Point mutations in a minibinder against ribosomal RNA large subunit methyltransferase H

Target, bacterial ribosomal RNA large subunit methyltransferase H: MKNIRLIWVGKTQEPYLRSGIKEYMHKLSHYIKIDLDVIKPARYSSGNVKKWRKLETEKMIKTLDASELNIFLDQKGERNSSRDLAKYFENQISSGIYRVNFFIGGAYGIDKSILPLGIKYLSLSEMTFTHQMVRLFLLEQIYRAFTIIRGQPYHNF

Starting minibinder, 90 residues: SEEELEELKKSAERAFKAFADQFEGEEEEAKARGDKLAARFYSEFKRAAEKAKKEAGEATSEESLISEVLHKFFSYFRDLMEEYDRERRR

The site is largely helical. Binder helix 1 lies against target Glu14, Pro15 and Tyr16, while helix 2 reaches target Met127 in a loop. Helix 3 runs from target Tyr16 and Tyr24 across the hydrophobic Met133, Leu136 and Phe137 to the polar Glu140, Gln141 and Arg144. All structures and effects on binding are computed from a model's assessment of the interface, not measured.

Round 1. The first mutation is Leu70 to Phe in binder helix 3, where leucine packs against target Tyr16. It is predicted to be very harmful, and the starting design is retained. The phenylalanine still meets Tyr16, but binder His71 loses its packing against target Tyr24, suggesting that the larger ring disturbs the neighboring fit.

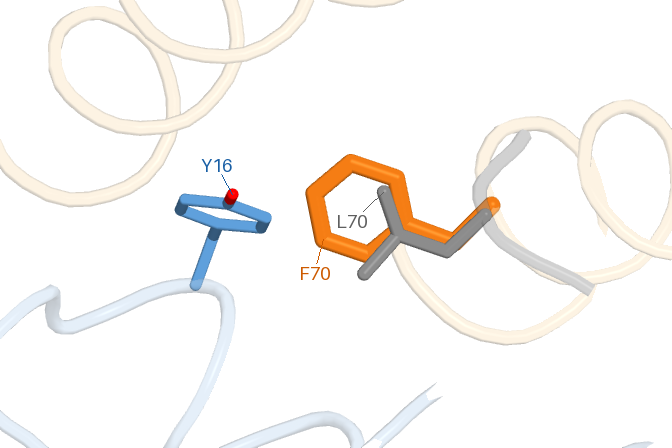
Leu70 to Phe beside target Tyr16, with the old side chain in gray, the new one in orange and target residues in blue. Dashes in these pictures mark polar contacts in a single prediction; the description keeps to bonds found in a majority of the models.

Round 2. Ser67 to Tyr replaces a helix 3 residue that only grazes target Phe157. The predicted effect is neutral, so serine stays. The tyrosine hydrogen-bonds to target Glu23 and rests against Glu23, Lys27 and Phe157. Binder His71 meanwhile loses contact with target Tyr143, which may offset the gain.

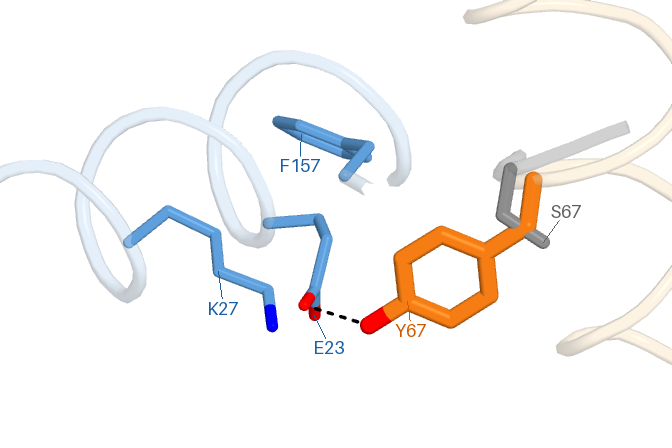
Ser67 to Tyr with target Glu23, Lys27 and Phe157.

Round 3. His71 to Ala removes a helix 3 ring that sits among target Tyr24, Tyr143, Tyr154 and Phe157, hydrogen-bonding to Tyr24 and the Tyr154 backbone. The mutation is predicted to be harmful and is dropped. Alanine only brushes target Tyr24 and Asn156, and some packing is lost elsewhere. A methyl group probably cannot replace a ring that both fills this aromatic pocket and satisfies its polar groups.

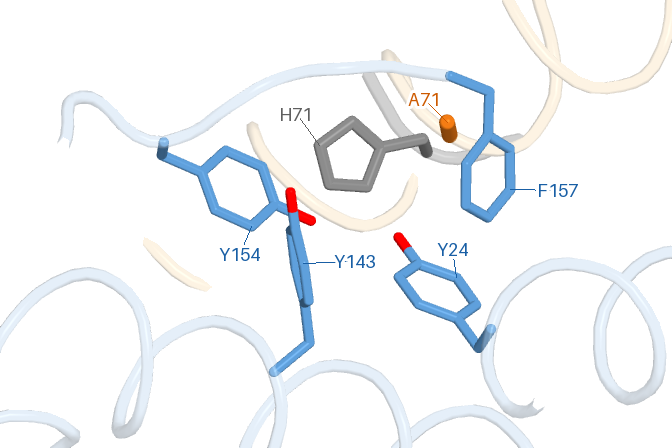
His71 to Ala among target Tyr24, Tyr143, Tyr154 and Phe157.

Round 4. Arg78 to Ser shortens a helix 3 residue that forms a salt bridge with target Glu140, hydrogen-bonds to Gln141 and also contacts Phe137 and Arg144. This is predicted to be harmless, but brings no gain and is not kept. Serine hydrogen-bonds to Glu140 and Gln141, perhaps compensating for the lost charge pair and packing.

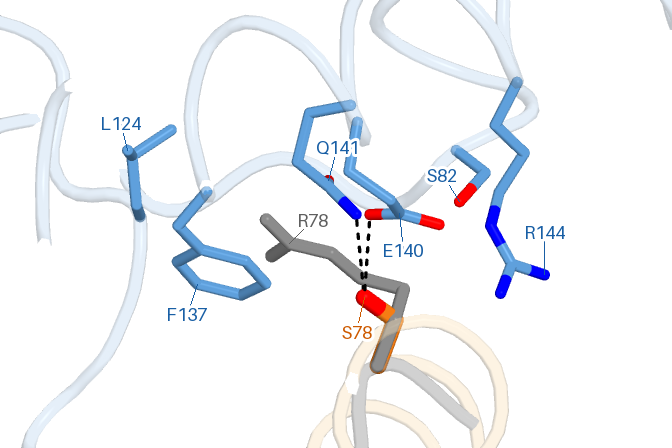
Arg78 to Ser near target Phe137, Glu140, Gln141 and Arg144.

Round 5. Phe74 to His alters a helix 3 ring that lies against target Met133, Leu136, Phe137 and Glu140. It is predicted to be helpful, and this variant becomes the best design so far. Histidine leaves Met133, keeps the other contacts, and adds packing and a hydrogen bond to target Tyr24. The binder also shifts, with its Ala15 moving from target Tyr16 to Glu14 and Leu17. A smaller, polar ring may better suit this boundary between hydrophobic and polar surface.

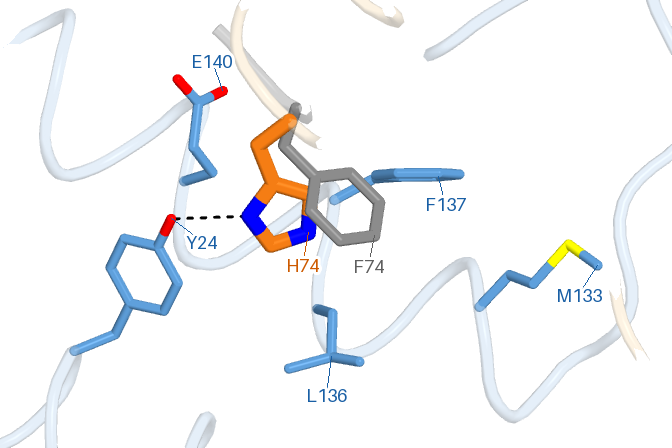
Phe74 to His with target Tyr24, Met133, Leu136, Phe137 and Glu140.

Round 6. With His74 in place, Arg78 to Lys changes a binder residue that pairs with target Glu140 while lying against the like-charged Arg144. The swap is predicted to be neutral, and arginine remains. Lysine stays beside Arg144 without the salt bridge, which suggests that the bridge contributes little overall.

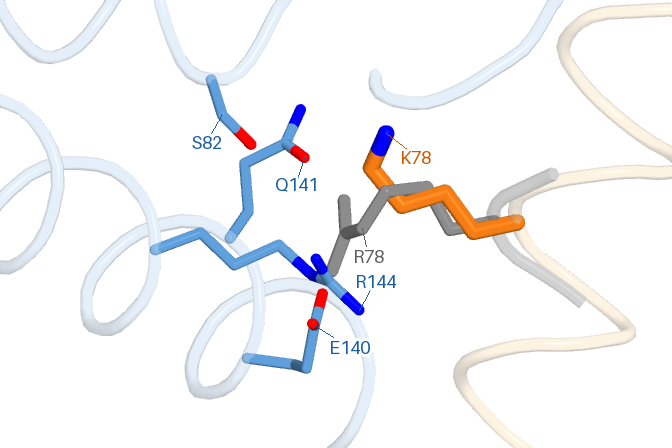
Arg78 to Lys near target Glu140, Gln141 and Arg144.

Round 7. Ser11 to Met falls in helix 1, where serine touches target Pro15 and hydrogen-bonds to Glu14 and the Tyr16 backbone. Predicted to be strongly harmful, the mutation is discarded. The binder can no longer be placed with confidence, so the new contacts are unknown. The loss of the hydroxyl and the added bulk are both plausible causes.

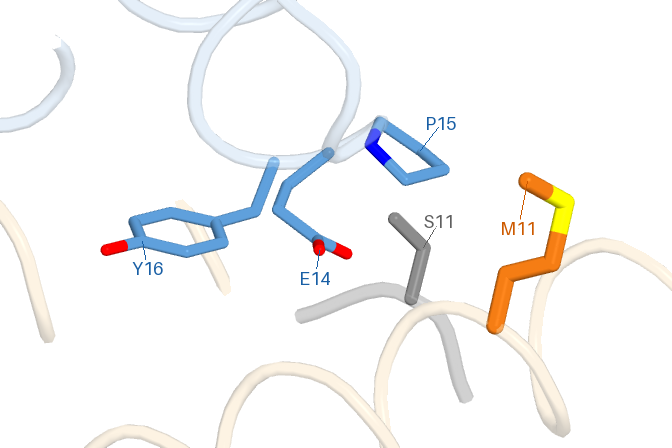
Ser11 to Met beside target Glu14, Pro15 and Tyr16.

Round 8. Arg78 to Leu puts a hydrophobic side chain where arginine meets target Glu140 and Arg144. The change is predicted to be harmless, and the best design so far stands. Leucine lies against target Glu140, Gln141 and Arg144, while binder His71 gains a hydrogen bond to Glu140 and both binder histidines lose packing against target Tyr24. Removing the charge removes an attraction and a repulsion together, and these may roughly cancel.

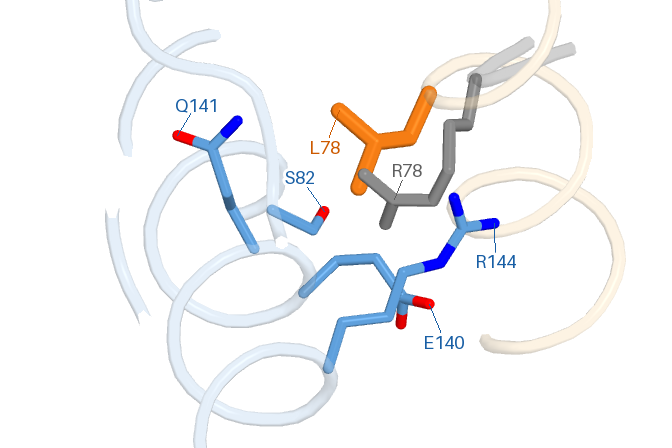
Arg78 to Leu with target Glu140, Gln141 and Arg144.

Round 9. Arg89 to His lies near the end of helix 3, where arginine has no consistent contact with the target. The prediction is neutral, and the mutation is not carried forward. Histidine touches and hydrogen-bonds to target Glu126, while binder Leu70 loses contact with target Gly20. A bond at this peripheral position is probably worth little.

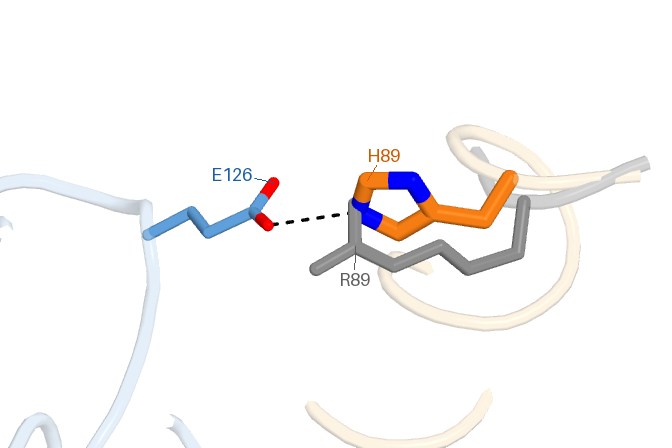
Arg89 to His beside target Glu126.

Round 10. Arg89 to Gln places an uncharged amide at the same unengaged position. It too is predicted to be harmless without being an improvement, so arginine stays. Glutamine finds no lasting partner, consistent with a position that matters little to the interface.

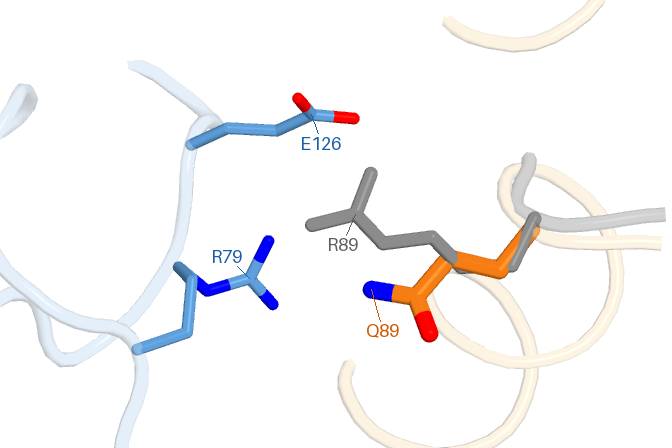
Arg89 to Gln with target Arg79 and Glu126.

Round 11. Gln22 to Glu adds a negative charge to helix 1, where glutamine rests against target Thr130 and Met133. The mutation is predicted to be neutral and is set aside. Glutamate keeps only the Thr130 contact, and binder Leu70 loses target Gly20. Neither lost contact appears essential.

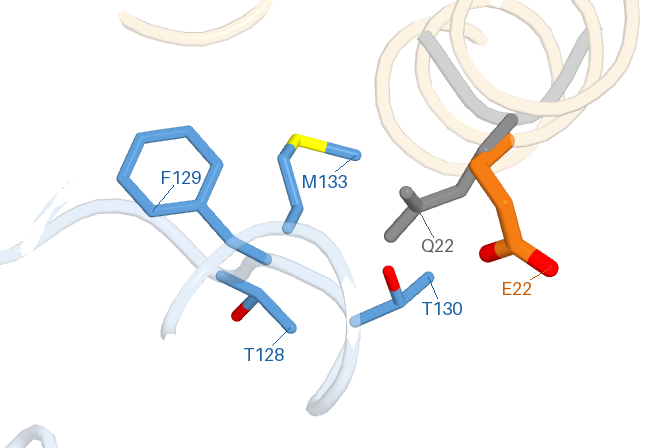
Gln22 to Glu near target Thr128, Phe129, Thr130 and Met133.

Round 12. Phe77 to Gly removes a helix 3 side chain that packs against target Phe129 and Phe137. The removal is predicted to be helpful, and Gly77 joins His74 in the best design so far. Glycine hardly reaches Phe137, but binder Phe45 in helix 2 now contacts that ring. Binder Ser11 and Ile66 gain packing against target Tyr16 and Gly20, respectively, while binder His74 loses its contacts with target Tyr24. Although glycine usually destabilizes helices, the freed space may let the surrounding residues settle better.

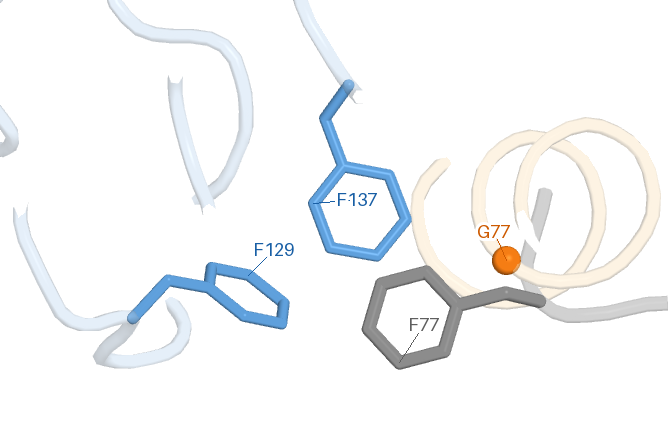
Phe77 to Gly beside target Phe129 and Phe137.

Round 13. Ile66 to Ser shrinks a helix 3 residue lying across target Tyr16, Ser19, Gly20 and Glu23. This is predicted to be harmless, with no gain, and isoleucine is retained. Serine makes no consistent target contact, and binder Arg78 loses a hydrogen bond to target Tyr154. The contacts do not explain why these losses are tolerated.

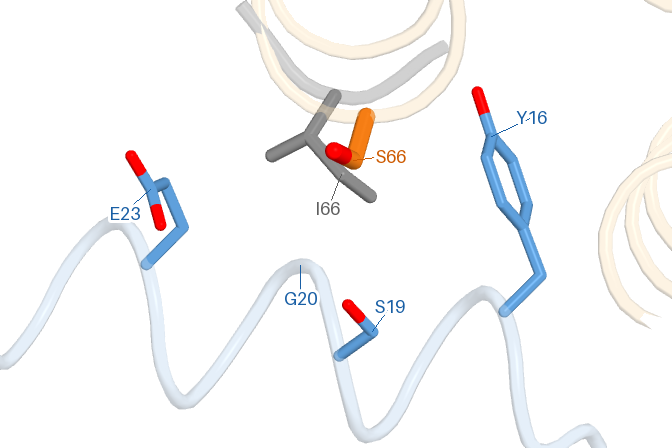
Ile66 to Ser with target Tyr16, Ser19, Gly20 and Glu23.

Round 14. Ala12 to Ile enlarges a helix 1 residue that sits against target Tyr16. The predicted effect is very harmful, so alanine stays. Isoleucine only skims Tyr16, binder Leu8 loses its contact with that ring, and binder Ser11 loses its hydrogen bonds to target Glu14 and the Tyr16 backbone. The branched side chain probably pushes this part of helix 1 away, at a cost that new contacts elsewhere do not repay.

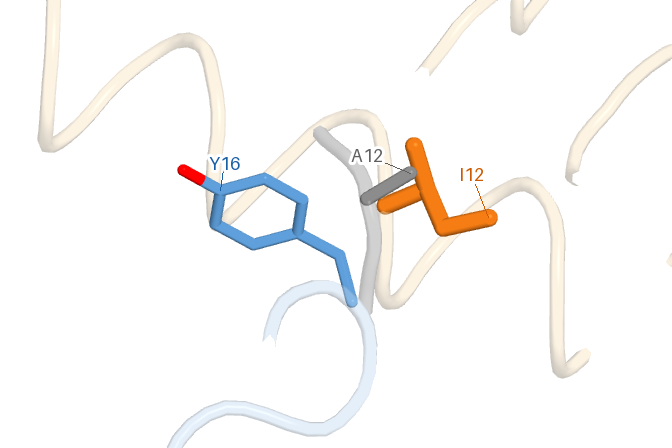
Ala12 to Ile beside target Tyr16.

Round 15. Asp85 to Glu lengthens a helix 3 residue that forms a salt bridge with target Arg79. It is predicted to be neutral and is not adopted. Glutamate preserves the bridge, although binder Glu82 loses a hydrogen bond to target Ser82. Either acid seems able to reach the arginine.

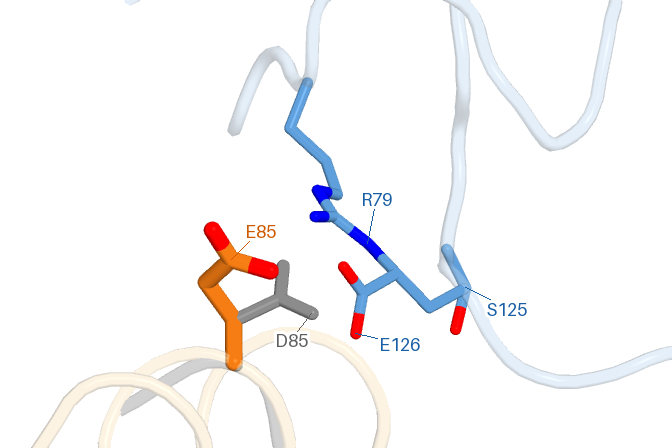
Asp85 to Glu near target Arg79, Ser125 and Glu126.

The best design overall combines Phe74 to His with Phe77 to Gly. Its interface is modelled with confidence and is predicted to be far better than that of the starting design.

Final sequence: SEEELEELKKSAERAFKAFADQFEGEEEEAKARGDKLAARFYSEFKRAAEKAKKEAGEATSEESLISEVLHKFHSYGRDLMEEYDRERRR

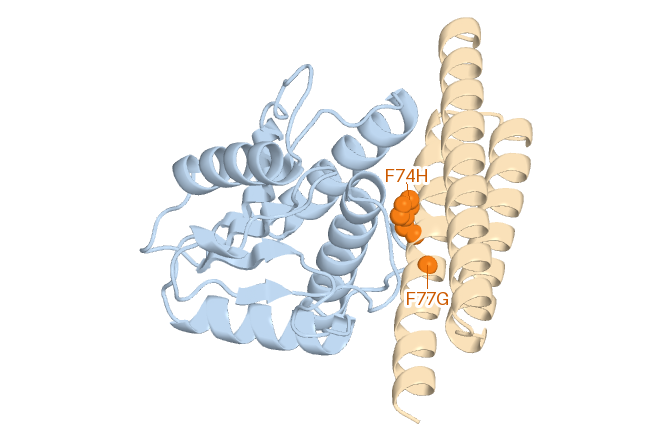
The final complex, with the target in pale blue, the binder in pale orange and the mutated positions 74 and 77 as orange spheres.

The predictions favor a binder that fits closely around target Tyr16, with a small hydrogen-bonding serine at binder position 11, alanine at 12 and leucine at 70. The larger replacement tried at each is predicted to be very harmful. Along helix 3, they favor histidine at 71 for the aromatic pocket around target Tyr24 and Tyr154, and histidine over phenylalanine at 74. Glycine is preferred to phenylalanine at 77, leaving binder Phe45 and Met81 to cover target Phe129 and Phe137.

Binder positions 22, 66, 67, 78, 85 and 89 tolerate the replacements tried, and extra hydrogen bonds from 67 or 89 bring no predicted gain in binding. The changes to avoid, on these predictions, are added bulk around target Tyr16 and removal of the binder's His71 ring.